# Designing a minibinder against an AraC effector-binding domain

## The starting design

The starting design is a helical minibinder of 65 residues. Its target is an AraC effector-binding domain-containing protein from Halalkalibacterium halodurans, possibly just one domain of that protein.

Target sequence: MNTNELLPFTIVEQNERKMIGFKLEGPYARMNEIGMLWETFNQRVSEIDHLVQDDLSFGIVQDRERDFTYYAAVEVSSFTKVPEGMATIILPTCRYAVFTHKGPQNKFSETVVAALKSLKESGYEKDSDNYWLEGYDDHRFSPELDNSECDIYFPLKAN

Starting binder sequence: SDMDLLTQLFVMLSPLGYYMYIYSRDKDEEIREAIEEAFKTAVEMIEDGASAEEIIEFIKEFLEQ

The two are predicted to dock like this:
Amino acid sequence: MNTNELLPFTIVEQNERKMIGFKLEGPYARMNEIGMLWETFNQRVSEIDHLVQDDLSFGIVQDRERDFTYYAAVEVSSFTKVPEGMATIILPTCRYAVFTHKGPQNKFSETVVAALKSLKESGYEKDSDNYWLEGYDDHRFSPELDNSECDIYFPLKAN
Amino acid sequence: SDMDLLTQLFVMLSPLGYYMYIYSRDKDEEIREAIEEAFKTAVEMIEDGASAEEIIEFIKEFLEQ
Repeated sequence: MNTNELLPFTIVEQNERKMIGFKLEGPYARMNEIGMLWETFNQRVSEIDHLVQDDLSFGIVQDRERDFTYYAAVEVSSFTKVPEGMATIILPTCRYAVFTHKGPQNKFSETVVAALKSLKESGYEKDSDNYWLEGYDDHRFSPELDNSECDIYFPLKAN
Repeated sequence: SDMDLLTQLFVMLSPLGYYMYIYSRDKDEEIREAIEEAFKTAVEMIEDGASAEEIIEFIKEFLEQ
């Protein structure tokens, strides 16, 4: 018998947040560069001052019909130092539905599908004009391991 | 909705790039080559105007191997 259990989530409200990291924007053919983007980010993250939480990094995503924008970034309290070649983005005040992926990273897409279903069936609407986020906590994220965790943040439309 | 399918497509393409570049280069080269080929095929399907559902199904079957 198949289960109809919806993936659980919480609602969090986030104030405006400053992010520093690396930006990749272009046609979907460039998505194979995301891995190198993260490698570069991880090698240079020590150059970033004023981190809000130094064990937490984000993928910041806008997927559009023909292209995408992606940042590998961390939250900072100030933009007083932006290392050469890094980019900034300010995420707006927003409510998010927060889901957790538990498992290896090659199963991440299955969790995203389940999260989209759960959000819709729970009566919320994802704000597709805003960035959605992948949250990577160094204490929880081990992408090859069955017990790895990372978080999915879907921005919600304002009431 | 069509916007949900775009997000699904993005996250199915993203693991392919992630495995090629985020992890140590001491991963099995045969697996890396298979992932690169699958990514190239999926991108070609996008550029050729295949439906998001067709592309998603292709990637899903590859990732389930």

Helix 1 of the binder makes most of the contacts. Its Thr7 hydrogen-bonds to the target's Asp63, Phe10 rests against a largely hydrophobic patch that includes the target's Met31, Val61, Phe68 and Tyr70, and Val11 meets the target's Ser109, Val112 and Trp132. From helix 2, the binder's Phe39, Val43 and Ile46 cover the target's surface between Tyr28 and Asn32.

All structures and outcomes here are computed predictions, not laboratory measurements. Each mutant is built from, and compared with, the incumbent, the best design so far. Swaps are always in the binder.

## Helix 1 and the surface around the target's Met31

What happens with threonine in place of Tyr18 and glutamate in place of Ile22?

Result: Predicted affinity increases, and this mutant becomes the incumbent. Neither helix 1 position holds a steady contact with the target before or after, so the contacts do not explain the gain. Because the swaps come together, neither can take the credit alone.

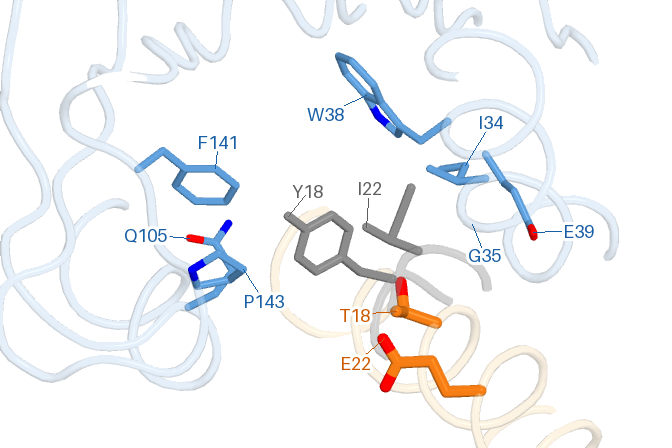
Thr18 and Glu22 in place of Tyr18 and Ile22, with target residues including Trp38, Glu39 and Gln105; in close-ups, old side chains are gray, new ones orange and target residues blue. The close-ups each come from a single predicted structure, whose polar contacts are dashed; only those that persist from model to model count as bonds in the text.

How does serine in place of Phe10 fare?

Result: It comes out behind in the prediction and is dropped. The phenyl ring lies against the target's Met31, Val61, Asp63, Phe68 and Tyr70. Serine reaches only Asp63, forming a hydrogen bond, while the binder's Thr7 loses its backbone bond to that residue. A small polar group seems a poor trade for filling a hydrophobic patch.

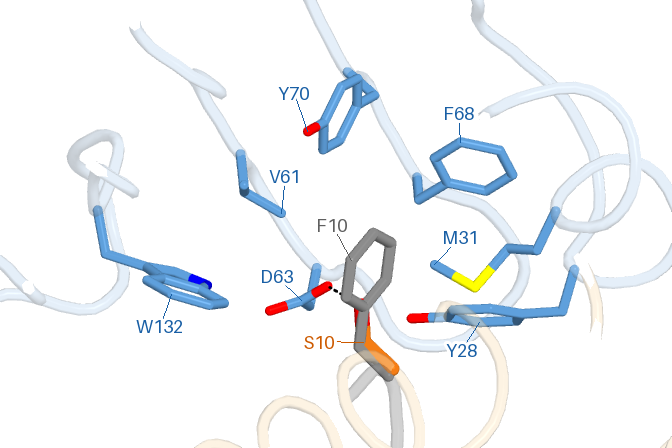
Serine in place of Phe10, with the target's Met31, Val61, Asp63, Phe68 and Tyr70.

What about tyrosine in place of Leu13, a helical turn further along?

Result: Predicted affinity decreases sharply, and leucine stays. Leu13 nestles against the target's Tyr28 and Met31. The mutant cannot be placed reliably on the target, so there are no new contacts to read, but a rigid aromatic ring may be too bulky for this spot.

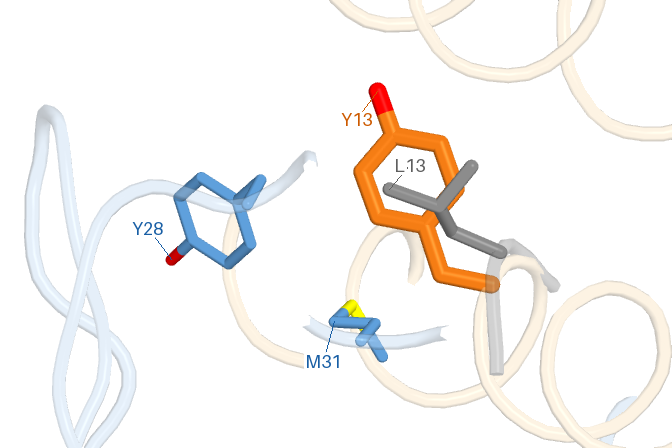
Tyrosine in place of Leu13, with the target's Tyr28 and Met31.

What is the effect of tryptophan in place of Asp4, together with valine in place of Phe39?

Result: The pair is expected to hurt badly and is discarded. In the incumbent, Asp4 touches the target's Leu116, and Phe39 on helix 2 covers the target's Ala29, Met31 and Asn32. The mutant has no trustworthy binding arrangement. Crowding by tryptophan, lost packing with valine, or both could be responsible.

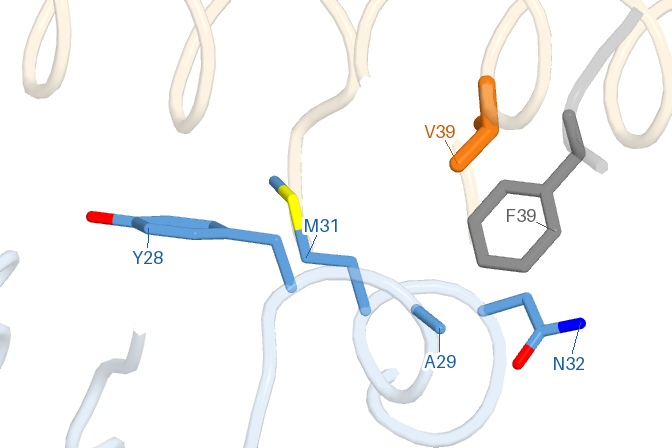
Valine in place of Phe39, with the target's Tyr28, Ala29, Met31 and Asn32.

## Polar contacts along helix 1

How does the design respond to histidine in place of Arg25?

Result: Predicted affinity is about the same, so the incumbent stands. Arginine forms a salt bridge with the target's Glu39, whereas histidine finds no lasting partner. The binder's Tyr21 also loses touch with the target's Gly35. These contacts apparently contribute little, as is common for charge pairs exposed to water.

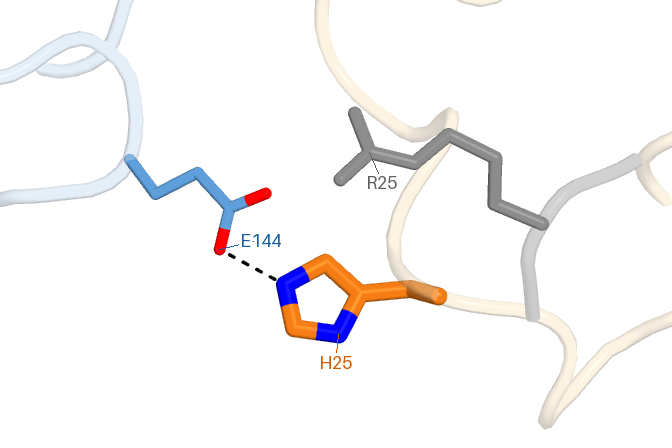
Histidine in place of Arg25, with the old binder laid onto the new pose and the target's Glu144 shown.

What follows from phenylalanine in place of Thr7 and leucine in place of Val43?

Result: This mutant falls far behind in the prediction and is rejected. Thr7 hydrogen-bonds to the target's Asp63 and Lys126 while fitting against its Leu116 and Trp132; Val43 rests on the target's Ala29. No dependable model of the mutant complex emerges. Exchanging a snug hydroxyl-bearing side chain for a large ring is a plausible cause, but the leucine's share cannot be separated out.

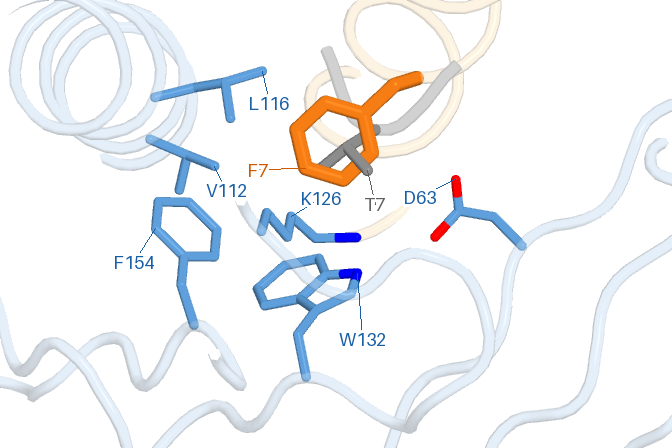
Phenylalanine in place of Thr7, with the target's Asp63, Leu116, Lys126 and Trp132.

What does aspartate in place of Pro15 do?

Result: The swap is expected to help and is carried forward. Proline has no steady target contact, while aspartate hydrogen-bonds to the target's Ser109. The binder's Tyr19 also comes to rest on the target's Asn106, though Thr7 loses its bond to the target's Lys126. The new polar partnership probably matters, and removing proline may also ease strain in helix 1.

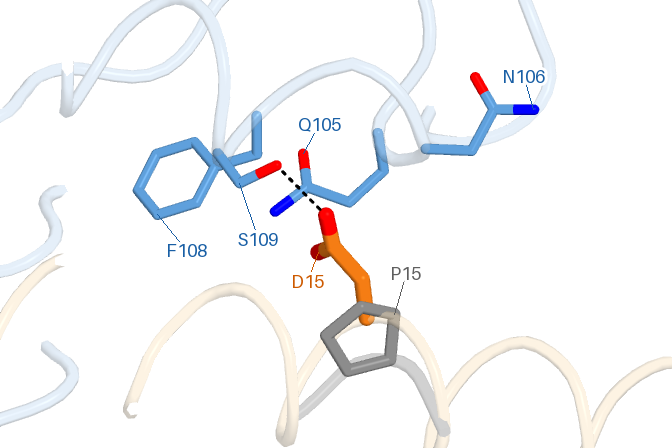
Aspartate in place of Pro15, with the target's Gln105, Asn106, Phe108 and Ser109.

## The middle of helix 1 and its flanks

How does arginine in place of Leu6 compare?

Result: It comes out level in the prediction and is not adopted. Both side chains lie along the target's Asp63, Arg64 and Glu65. Arginine's long hydrocarbon stem can presumably stand in for leucine, but no salt bridge appears despite the acidic neighbors.

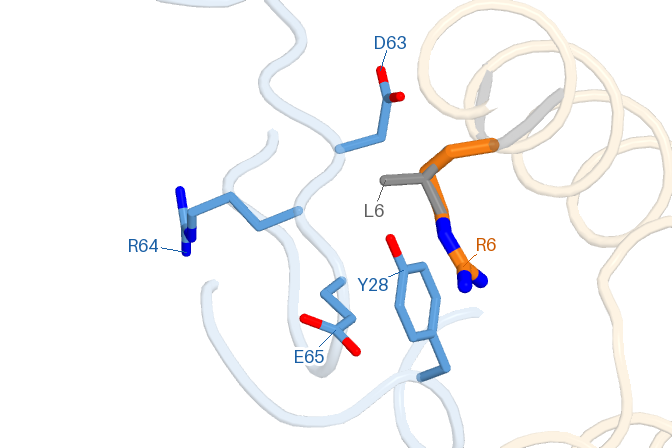
Arginine in place of Leu6, with the target's Asp63, Arg64 and Glu65.

What happens with phenylalanine in place of Met20?

Result: Predicted affinity hardly moves, and methionine remains. Met20 only grazes the target's Asn32, and phenylalanine makes no steady contact. The binder's Phe10 picks up the target's Trp132, with no evident benefit. Position 20 seems too peripheral for a ring to be useful.

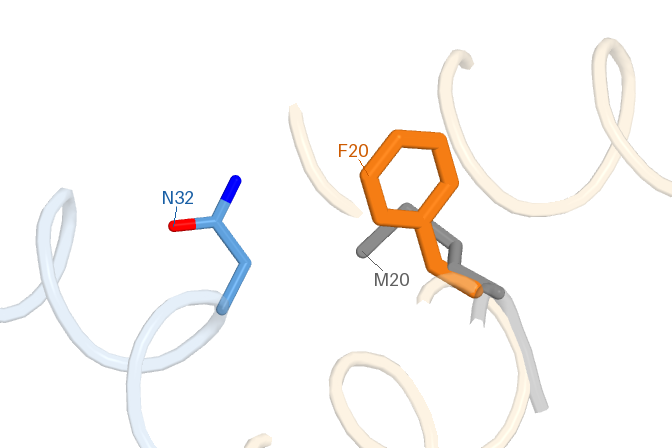
Phenylalanine in place of Met20, with the target's Asn32.

What is the outcome with alanine in place of Val11?

Result: Predicted affinity increases, giving a new incumbent. Valine meets the target's Ser109, Val112 and Trp132. Alanine keeps Ser109 and Val112, gives up Trp132 and reaches Phe108. Meanwhile, the binder's Thr7 regains its hydrogen bond to the target's Lys126 and touches its Phe154, and the binder's Phe10 contacts Trp132. The smaller side chain, which also favors a helix, may let this whole stretch settle closer.

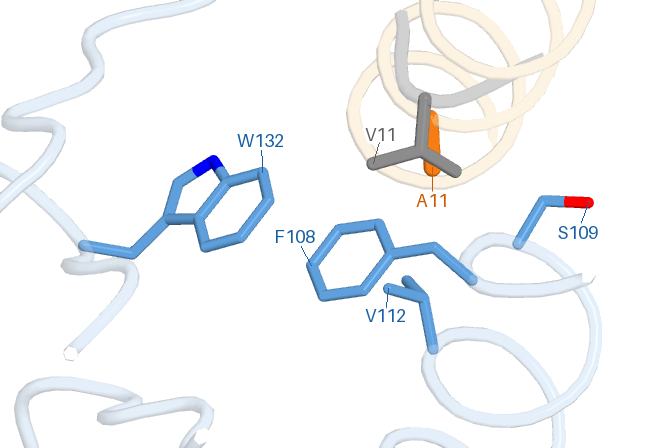
Alanine in place of Val11, with the target's Phe108, Ser109, Val112 and Trp132.

Next door, how does leucine in place of Met12 fare?

Result: It is expected to hurt, so methionine is retained. Either residue touches the target's Ser109, but with leucine the binder's Thr7 loses the target's Phe154, and Ala11 loses the target's Phe108. The branched side chain may hold the helix slightly away where flexible methionine can bend aside.

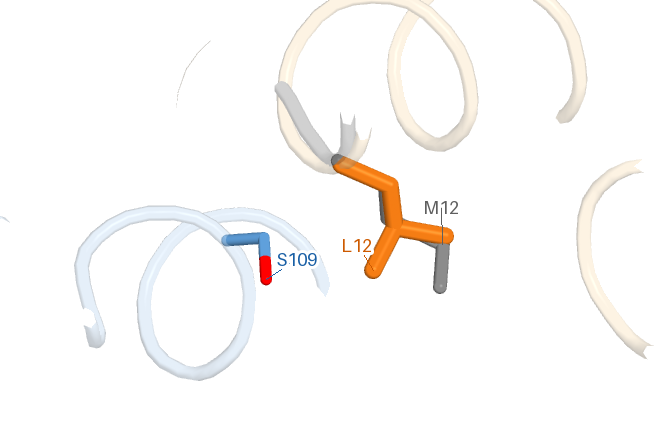
Leucine in place of Met12, with the target's Ser109.

What about asparagine in place of Gly17?

Result: The mutant comes out ahead in the prediction and takes over as incumbent. Glycine makes no steady contact. Asparagine hydrogen-bonds to the backbone of the target's Met31 and lies against its Asn32, while the binder's Asp15 gains contact with the target's Lys107. A short amide appears well suited to reaching a backbone group that glycine leaves unused.

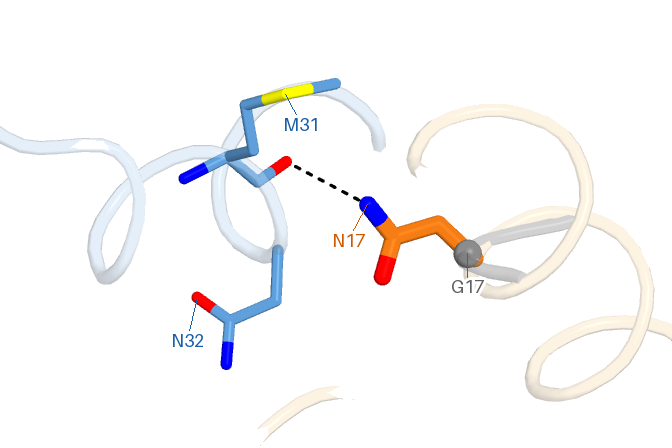
Asparagine in place of Gly17, with the target's Met31 and Asn32.

How does the design take phenylalanine in place of Leu13?

Result: Predicted affinity decreases steeply, and the swap is dropped. Leucine here touches the target's Met31. Phenylalanine adds the target's Tyr28, and the binder's Phe39 gains the target's Ala29. However, the binder's Asn17 and Val43 lose their packing on the target's Asn32 and Tyr28, respectively, and Tyr19 loses a hydrogen bond to the target's Lys107. Since tyrosine also fares badly, the likely problem is the ring itself, which may displace neighboring contacts.

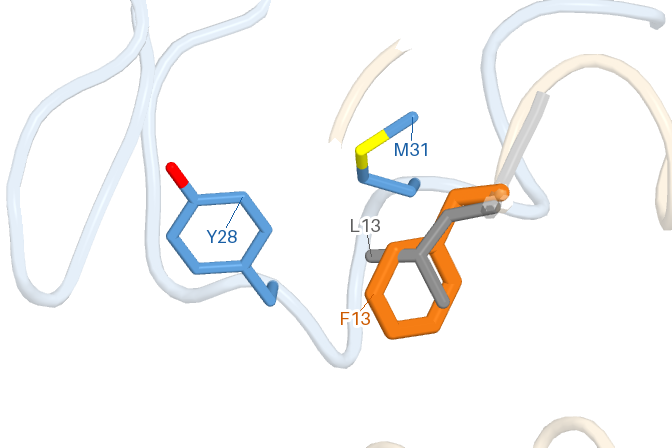
Phenylalanine in place of Leu13, with the target's Tyr28 and Met31.

## The rim of the interface

What happens when arginine in place of Leu6 is combined with leucine in place of Tyr19?

Result: The prediction shows no real difference, and neither swap is kept. Leu6 contacts the target's Arg64 and Glu65; arginine adds Asp63 and a hydrogen bond to the backbone of Glu65. At position 19, leucine preserves the packing on the target's Asn106 but cannot make tyrosine's bond to Lys107. The changes may offset each other, or both may be minor.

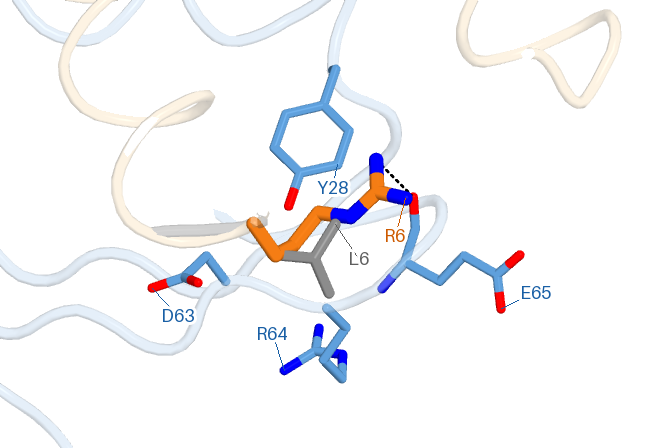
Arginine in place of Leu6, with the target's Asp63, Arg64 and Glu65.

What do glycine in place of Met3 and glutamine in place of Glu44 do together?

Result: They are expected neither to help nor to hurt, and the incumbent is unchanged. Methionine rests on the target's Ser128, whereas glycine merely brushes its Asp63, Lys126 and Ser128. The binder's Thr7 also loses the target's Leu116. Position 44, on helix 2, has no steady target contact in either form.

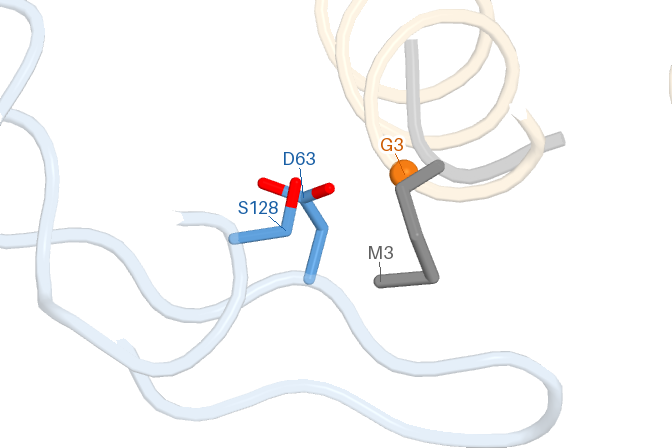
Glycine in place of Met3, with the target's Asp63 and Ser128.

How does aspartate in place of Glu61 compare?

Result: Predicted affinity holds steady, and glutamate stays. This position is on helix 3, and neither residue engages the target. Shortening a side chain away from the interface while keeping its charge would be expected to matter little.

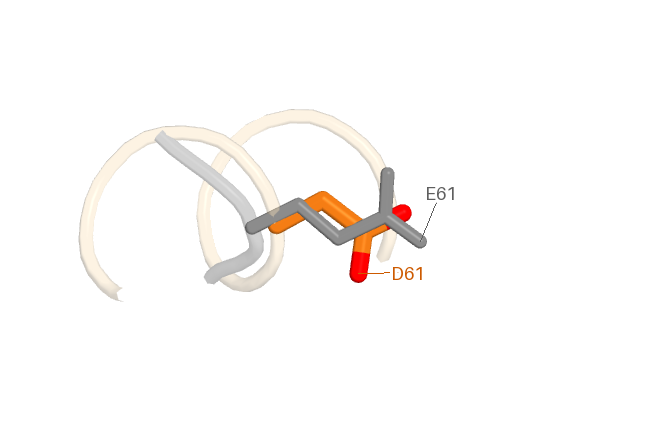
Aspartate in place of Glu61, with no target residue close enough to be drawn.

What follows from glutamate in place of Asp15 and asparagine in place of Tyr19?

Result: The mutant comes out behind in the prediction and is set aside. Asp15 hydrogen-bonds to the target's Ser109 side chain and to the backbone of both Phe108 and Ser109. Glutamate keeps the Ser109 bonds but loses the Phe108 bond and contact with the target's Lys107. Asn19 only skims the target's Asn106 and lacks tyrosine's bond to Lys107. Target contacts made by the binder's Ala11, Met12 and Asn17 also slip. Glutamate may be too long, or asparagine too small and polar; the pair does not tell us which.

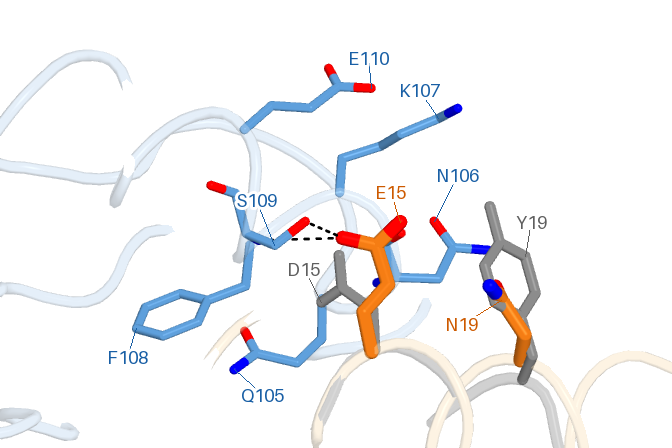
Glu15 and Asn19 in place of Asp15 and Tyr19, with the target's Asn106, Lys107, Phe108 and Ser109.

What does glycine in place of Met3 do on its own?

Result: It finishes about even in the prediction and is not carried forward. Again, packing on the target's Ser128 gives way to glancing contacts, and the binder's Thr7 loses the target's Leu116. With the swap isolated, the methionine side chain looks dispensable.

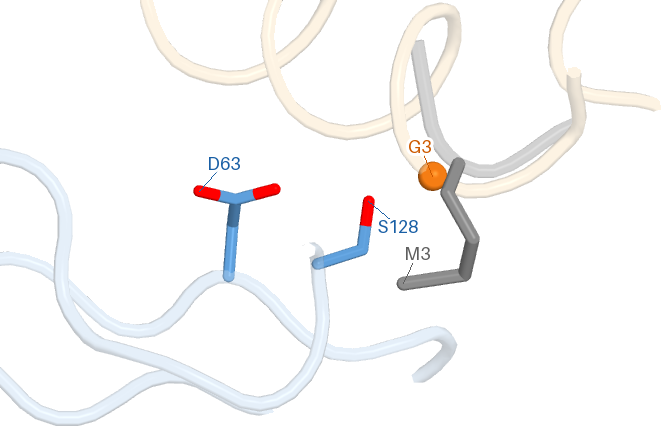
Glycine in place of Met3, with the target's Asp63 and Ser128.

What is the effect of lysine in place of Glu22?

Result: Predicted affinity decreases, so glutamate is kept. Although it had no steady contact when introduced, Glu22 now packs against the target's Asn106 and hydrogen-bonds to it. Lysine scarcely reaches Asn106, and the binder's Tyr19 loses its bond to the target's Lys107. The lost bonds may explain the decline, and a positive charge may be unwelcome near that target lysine.

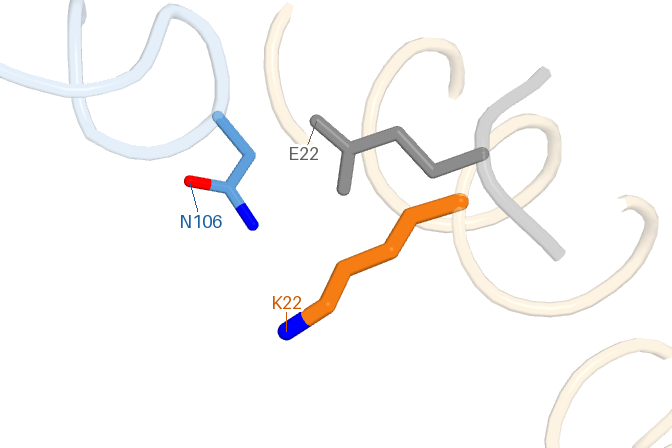
Lysine in place of Glu22, with the target's Asn106.

## The whole interface

The best design carries alanine in place of Val11, aspartate in place of Pro15, asparagine in place of Gly17, threonine in place of Tyr18 and glutamate in place of Ile22. It comes out far ahead of the start in the prediction, and its interface is modelled with confidence.

Final binder sequence: SDMDLLTQLFAMLSDLNTYMYEYSRDKDEEIREAIEEAFKTAVEMIEDGASAEEIIEFIKEFLEQ

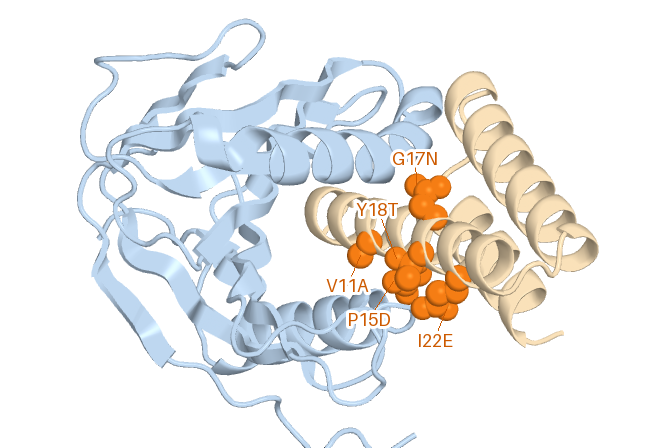
The whole final complex, with the target pale blue, the binder pale orange and side chains that differ from the start as orange spheres.

The predictions favor a closely fitted helix 1. At binder position 10, they favor a large hydrophobic ring against the target's Met31, Val61, Phe68 and Tyr70. Around it, they prefer small alanine at 11, flexible methionine at 12 and leucine at 13. Thr7, bonded to the target's Asp63 and Lys126, and Phe39, covering its Met31 and Asn32, also look worth preserving, although each is changed only as part of a pair.

Further along the helix, the predictions favor polar side chains that reach specific target partners: aspartate at 15 for Ser109 and the adjoining backbone, asparagine at 17 for the Met31 backbone, and glutamate at 22 for Asn106. The binder's Thr18 and Tyr19 also lie against Asn106. Binder positions 3, 6, 20, 25, 44 and 61 tolerate the swaps tried without a clear predicted gain.

The predictions argue most strongly against an aromatic ring at binder position 13, and against the paired swaps at 4 and 39 and at 7 and 43. They also disfavor serine at 10, leucine at 12, lysine at 22, and glutamate at 15 combined with asparagine at 19.